User: The target is a DUF6378 domain-containing protein.

Target sequence: MQEAERIINGDRAEQYGDPKVMFERIAEFWTSYLYPFTEALTPVDVANMMVLLKISRSKAAVDRGEYHRDDHVDIAGYAGLTDRLVDTVKAETVPRVWDKIRQVPDDVWVKDCEGDKFIWRDRKLYYGSRPWGDVSIHFDNGLGPFTEVIDD

Starting minibinder sequence: QFNRELTEAELEAQAEKMIKHFNEHTGRGEELRKFLDEMSTDQLDHFFQGLMLLRSIVFGENQ

Co-folded model of the target and the binder:
Amino acid sequence: MQEAERIINGDRAEQYGDPKVMFERIAEFWTSYLYPFTEALTPVDVANMMVLLKISRSKAAVDRGEYHRDDHVDIAGYAGLTDRLVDTVKAETVPRVWDKIRQVPDDVWVKDCEGDKFIWRDRKLYYGSRPWGDVSIHFDNGLGPFTEVIDD
Amino acid sequence: QFNRELTEAELEAQAEKMIKHFNEHTGRGEELRKFLDEMSTDQLDHFFQGLMLLRSIVFGENQ
Repeated sequence: MQEAERIINGDRAEQYGDPKVMFERIAEFWTSYLYPFTEALTPVDVANMMVLLKISRSKAAVDRGEYHRDDHVDIAGYAGLTDRLVDTVKAETVPRVWDKIRQVPDDVWVKDCEGDKFIWRDRKLYYGSRPWGDVSIHFDNGLGPFTEVIDD
Repeated sequence: QFNRELTEAELEAQAEKMIKHFNEHTGRGEELRKFLDEMSTDQLDHFFQGLMLLRSIVFGENQ
């Protein structure tokens, strides 16, 4: 059952969304449950804890003279997920800065060097509330750097 | 302690305990309930046992 589900769902992230979101929610709930005794957990921390759990169960099975293959299948699954969980999340207390407007993520308000505000929405650039126009893959409006807007 | 999978009854008890505790401290118990309701039994076992293992590490000896 579980191995077949993992095999069948090998491309699940591509079809049903990023498993990173699920592990982010787990990390949030675990962090909140243990507050204030642990720093904010990451999705990778969650995967590592799952691996440790399966190692503990594998050791217990060996001590009983048994081998539970599913423990090692799960270890491989969680370890393999880490490539999809590793996403550099910078501290949110300092505004992010980008040199080029194309580097700015969707749905992030930024100010150019003159203080004018821009946002990407579905890879379409807006100047304030109006579309900026067609943007080529080589677009550089020369107004960098672009600083994240974090004020009220 | 972490040597075996939790039974379905044990998982239900852990879920209600965590939801109650989480709600008392955050007010977000129903959000947690909806999240847990989407999990398979195997996922719930990993969620709770992973958390308990982490708690054991953070606090050292457990009561």

All structures and outcomes here are computed predictions, not measurements, and real binding may differ.

Can the mutant with L to Q at position 51 out-bind the starting design?

Reply: No, it is predicted to tie. In the binder's third helix, L51 rests against the target's W30, Y33 and L34. Glutamine loses L34 but still reaches both aromatic rings, which may be why a polar side chain is tolerated. The starting design stays.

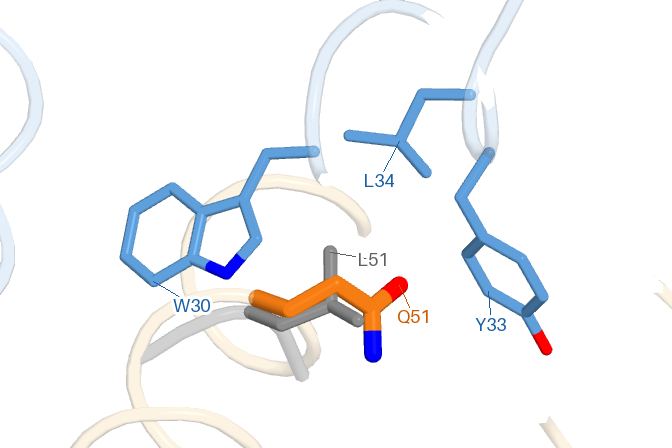
L to Q at position 51, with the old side chain gray, the new one orange and target residues W30, Y33 and L34 blue. These views use one predicted model apiece and draw its polar contacts as dashes; the description keeps to bonds found in a majority of the models.

User: Would L to M at position 53 give me a better binder than I have now?

Reply: No, an equivalent one is expected. The binder's L53, in helix 3, touches the target's M49, L52 and L53. Methionine gives up M49 but keeps both leucines, so one hydrophobic side chain seems to stand in for another. The substitution is not kept.

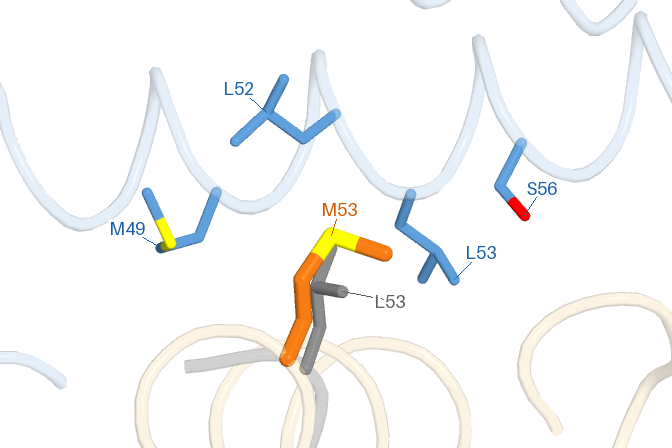
L to M at position 53, with target residues M49, L52, L53 and S56.

User: Does the mutant with E to Q at position 10 bind less or more avidly than the best design so far?

Reply: Equally avidly, by prediction. This position in helix 1 makes no steady target contact with either side chain, so removing its charge probably matters little to the interface. E10 stays.

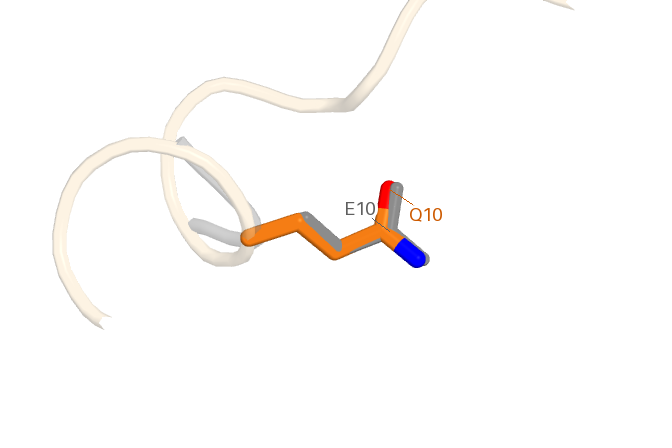
E to Q at position 10, with no target residue near enough to draw.

User: After I to L at position 57, does binding go down?

Reply: No, predicted binding stays level. The binder's I57, late in helix 3, leans on the target's M49, and leucine does the same. The two are equal in size, and their different branching appears unimportant here. Isoleucine is retained.

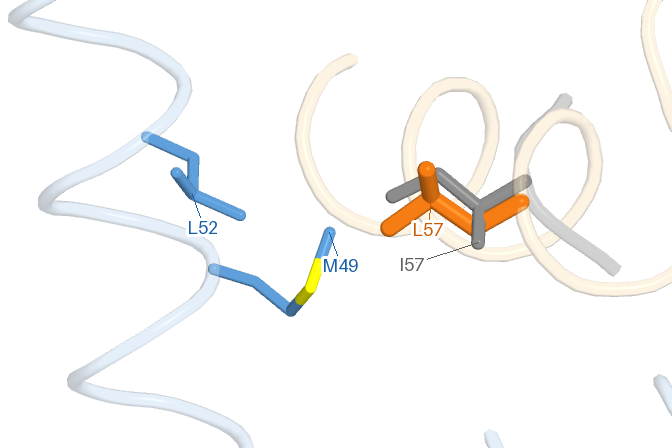
I to L at position 57, beside target residues M49 and L52.

User: Will V to H at position 58 let the binder engage the target more strongly?

Reply: No, about as strongly in the prediction. V58, near the end of helix 3, meets F37 in a target loop. Histidine offers a larger, more polar ring but has the same partner and gains no other. Valine stays.

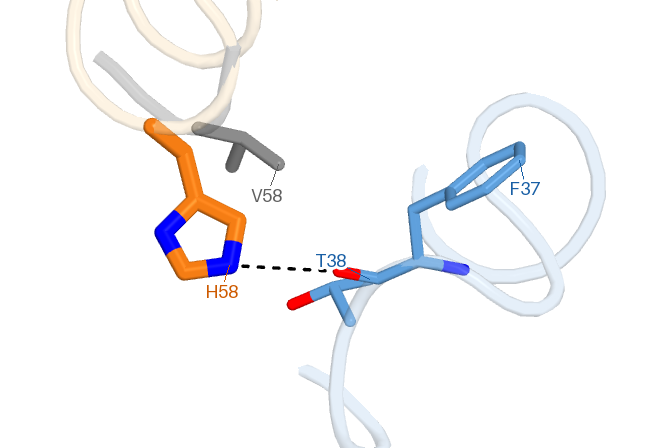
V to H at position 58, near target residues F37 and T38.

User: What does H to I at position 46 do to complex formation?

Reply: It is predicted to leave complex formation about unchanged. H46, in helix 3, lies against the target's M50, K54 and Y78 and hydrogen-bonds to K54 and Y78. Isoleucine cannot form those bonds and keeps only M50. The contacts do not explain why this costs so little. The starting design remains the best so far.

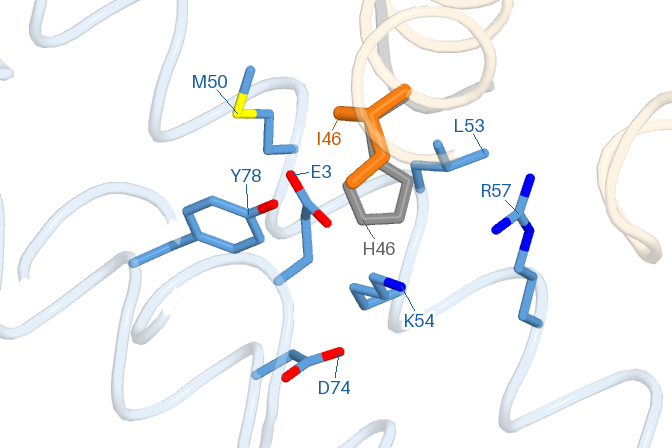
H to I at position 46, among target residues including M50, K54 and Y78.

User: Can F to Y at position 2 make the binder out-bind the best design so far?

Reply: No, the prediction is a tie. F2, in the binder's opening loop, touches the target's L53 and has a backbone hydrogen bond with the target's R57. Tyrosine keeps the bond and loses the packing, suggesting that this ring contact contributes little. F2 stays.

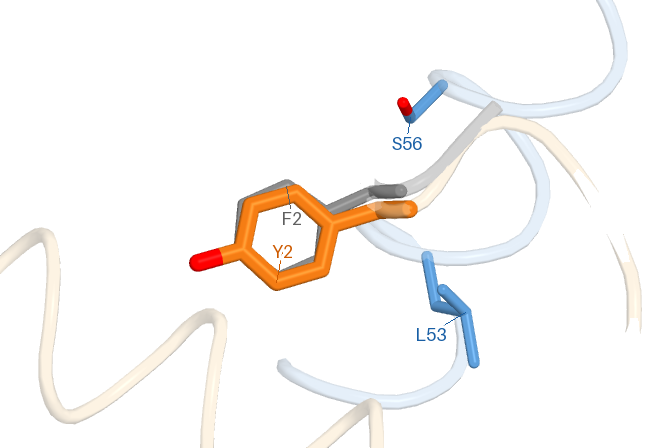
F to Y at position 2, with target residues L53 and S56.

User: Would ordering F to L at position 22 give me a better binder?

Reply: Yes, a better binder is predicted. F22, in helix 1, sits against the target's F29 and S32. Leucine holds both and adds Y33, while the binder's M18 now reaches F29. A smaller, nonaromatic side chain may let this helix settle more snugly against the target's rings. Elsewhere, the binder's H46 gains contact with the target's L53 but loses its hydrogen bond to Y78, and the binder's F2 lets go of the target's L53 and R57. This mutant becomes the best design so far, and L22 is carried forward.

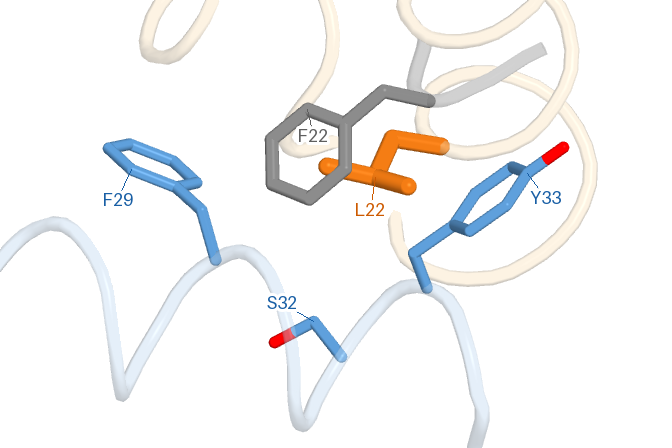
F to L at position 22, facing target residues F29, S32 and Y33.

User: With L to I at position 54, is binding less or more avid than in that design?

Reply: It is modelled as equally avid. L54, in helix 3, fits among the target's W30, L34, L41 and M49. Isoleucine loses L34 but apparently covers enough of this hydrophobic patch. Leucine stays.

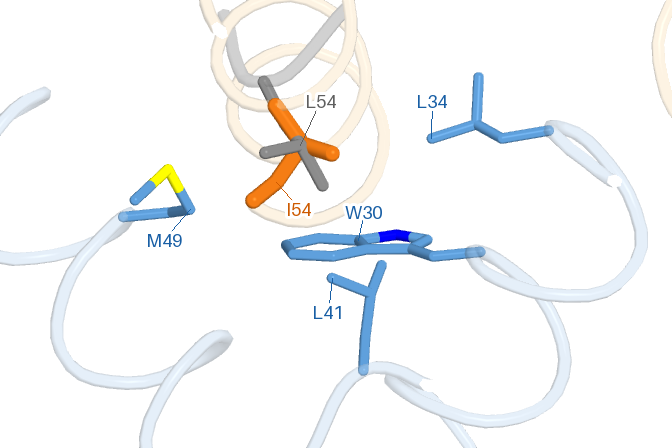
L to I at position 54, among target residues W30, L34, L41 and M49.

User: Does binding drop after L to M at position 51?

Reply: No, it is expected to hold level. Methionine, flexible and nonpolar, meets the target's W30, Y33 and L34 just as leucine does. Together with the earlier glutamine result, this suggests a tolerant spot on helix 3. L51 is retained.

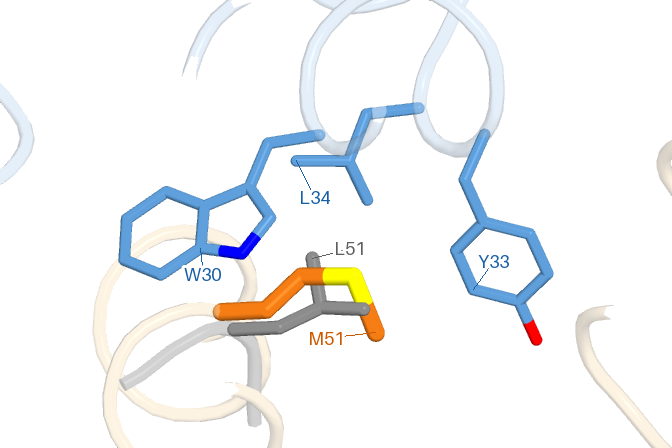
L to M at position 51, with target residues W30, Y33 and L34.

User: Will L to Y at position 32 let the binder engage more strongly?

Reply: No, less strongly, according to the prediction. The binder's L32, in helix 2, rests on the target's F29. Tyrosine keeps that contact and adds a hydrogen bond to the target's S32. Packing around F29 also shifts, as the binder's L36 and F47 gain contact and its E31 loses it. The added contacts do not explain the decline, though the bulky ring may fit this surface less comfortably than leucine. The substitution is dropped.

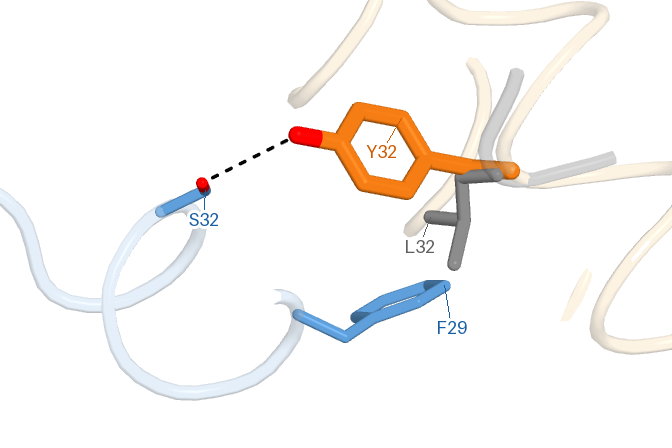
L to Y at position 32, beside target residues F29 and S32.

User: Predict the effect of R to Q at position 28 on complex formation.

Reply: Complex formation is predicted to be essentially unaffected. The binder's R28, in helix 2, lies against the target's E28, forms a salt bridge with it and hydrogen-bonds to the target's S32. Neutral glutamine keeps only the bond to S32, so the charge pair seems dispensable. R28 stays.

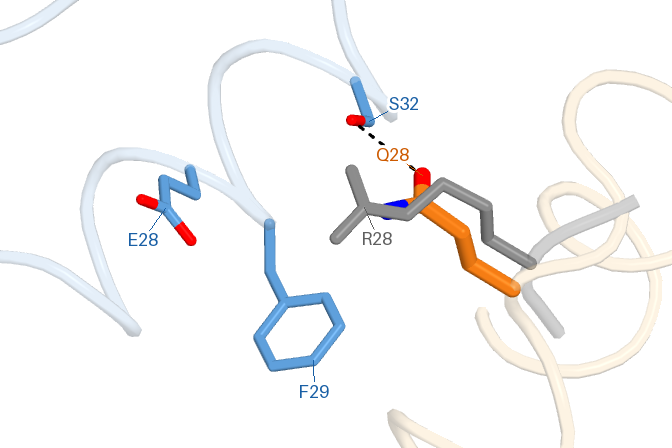
R to Q at position 28, with target residues E28, F29 and S32.

User: Can the mutant with R to L at position 28 out-bind the best design so far?

Reply: No, they tie in the prediction. Leucine forfeits both the salt bridge and the hydrogen bond, and only grazes the target's F29 and S32. The binder's L22 also loses F29, while its H46 regains the bond to the target's Y78. Neither polar interaction at position 28 looks essential, perhaps because water competes for them. Arginine is retained.

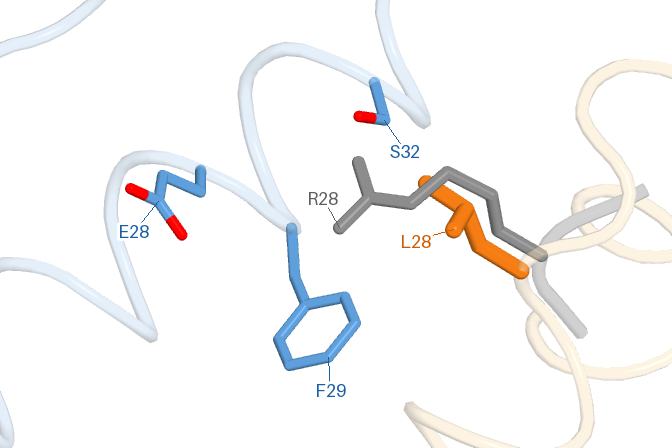
R to L at position 28, with target residues E28, F29 and S32.

User: Would R to F at position 55 give me a better binder?

Reply: No, it is computed to be equivalent. R55, in helix 3, contacts the target's L34, plausibly through the nonpolar stretch of its side chain. Phenylalanine makes the same contact without a charge and finds no further partner. It is not adopted.

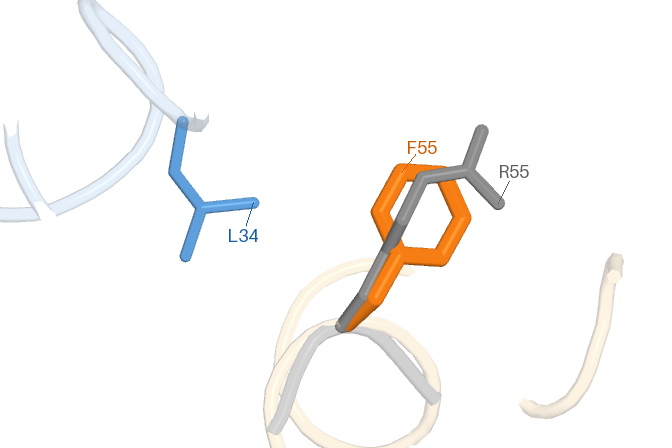
R to F at position 55, next to target residue L34.

User: Does H to F at position 21 make binding less or more avid?

Reply: Neither, as predicted avidity is about equal. H21, in helix 1, lies against the target's Y33, and so does phenylalanine. Either flat ring seems to suit the tyrosine, whatever its polarity. H21 stays.

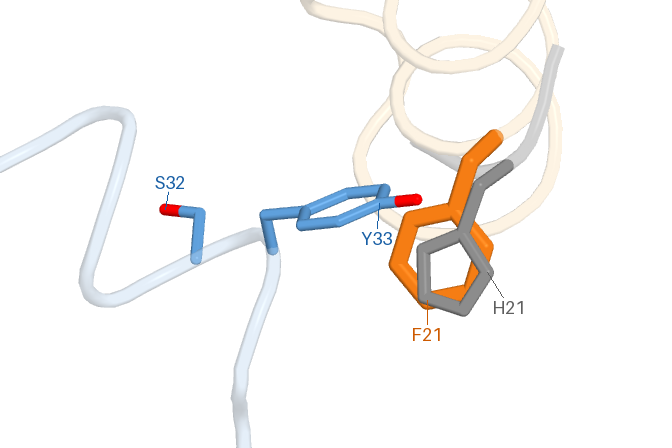
H to F at position 21, near target residues S32 and Y33.

User: After F to Y at position 59, does binding go down?

Reply: No, modelled binding stays level. At the end of helix 3, both rings meet the target's F37, and the added hydroxyl forms no hydrogen bond with the target. The binder's F35 picks up the target's Y16 with no evident benefit. F59 is retained.

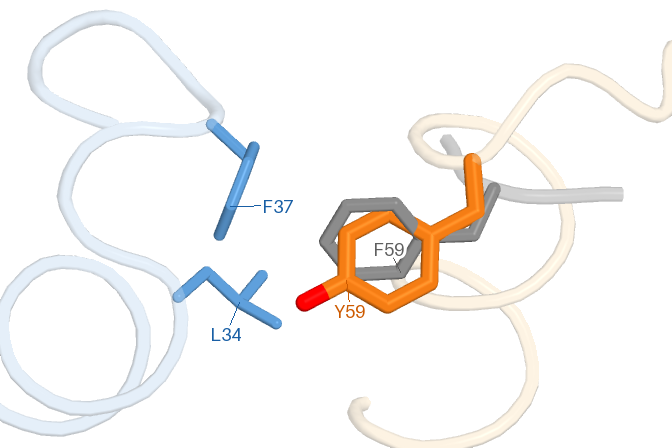
F to Y at position 59, with target residues L34 and F37.

User: Will Q to G at position 49 let the binder engage the target more strongly?

Reply: Yes, it is predicted to engage more strongly. Q49, in helix 3, presses on the target's L53, whereas glycine only brushes the target's L53 and R57. The binder's F2 recovers its packing with that leucine and its backbone hydrogen bond with R57. The binder's H46 leaves the same leucine and bonds to the target's Y78 again, although the backbone bond between the binder's F47 and the target's W30 disappears. Glycine usually destabilises a helix, so the gain may come from making room for nearby residues. G49 joins L22 in the best design so far.

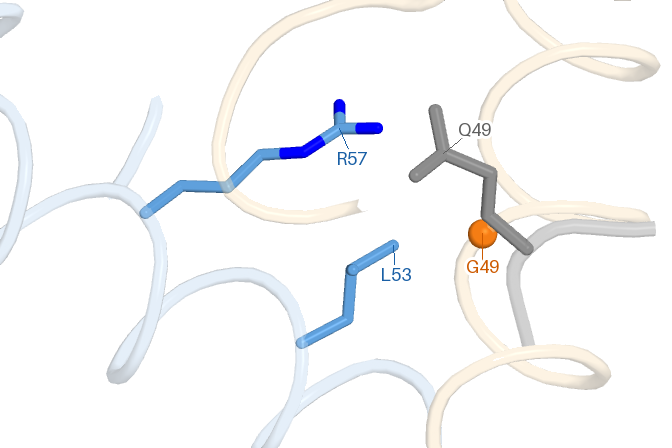
Q to G at position 49, facing target residues L53 and R57.

User: How does N to H at position 3 affect complex formation?

Reply: It is predicted to make no real difference. N3, in the opening loop, hydrogen-bonds to the target's S56 and touches its A60. Histidine loses A60 but preserves the bond, which may be enough here. N3 stays.

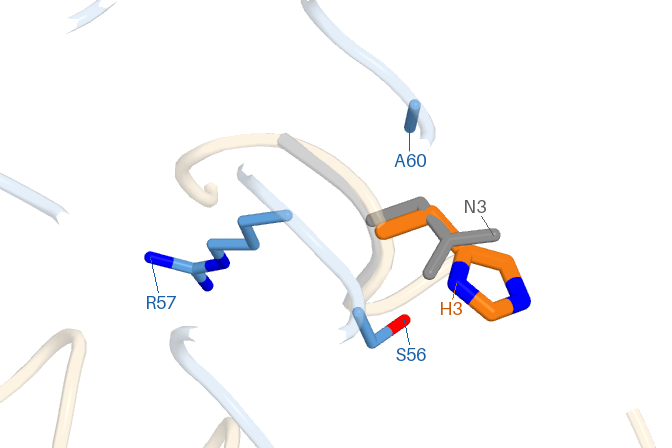
N to H at position 3, with target residues S56, R57 and A60.

User: Which design is best overall?

Reply: It is the one combining F to L at position 22 with Q to G at position 49. It is predicted to bind far better than the start, with a confidently modelled interface.

Its sequence: QFNRELTEAELEAQAEKMIKHLNEHTGRGEELRKFLDEMSTDQLDHFFGGLMLLRSIVFGENQ

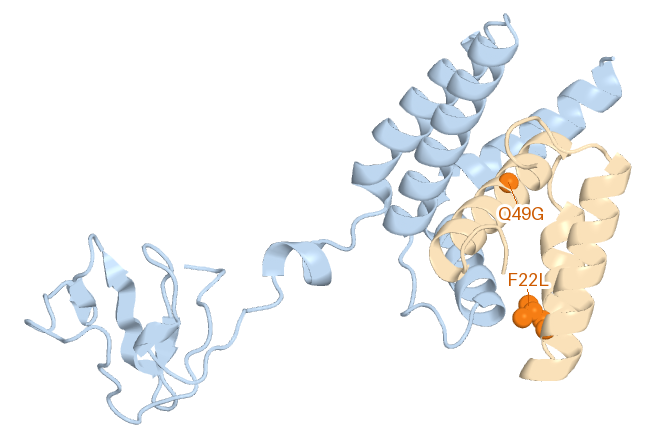
The whole final complex, with the target pale blue, the binder pale orange and the substitutions at positions 22 and 49 as orange spheres.

User: What does this target want from a binder?

Reply: The predictions favor a broad hydrophobic face. The binder's F47, L51, L53 and L54 cover the target patch around W30, L34 and M49, while its V58 and F59 meet the target's F37. The binder's M18, L22, L32 and F35 gather around the target's F29. Polar contacts run from the binder's D45 to the target's R57 and from its H46 to the target's K54 and Y78, though isoleucine at 46 fares about as well.

Above all, the predictions favor modest bulk in particular places: leucine over phenylalanine at binder position 22, glycine over glutamine at 49, and leucine at 32, where tyrosine is the substitution to avoid. Similar hydrophobic side chains along helix 3 appear interchangeable, and an extra hydrogen bond or salt bridge does not by itself improve predicted binding.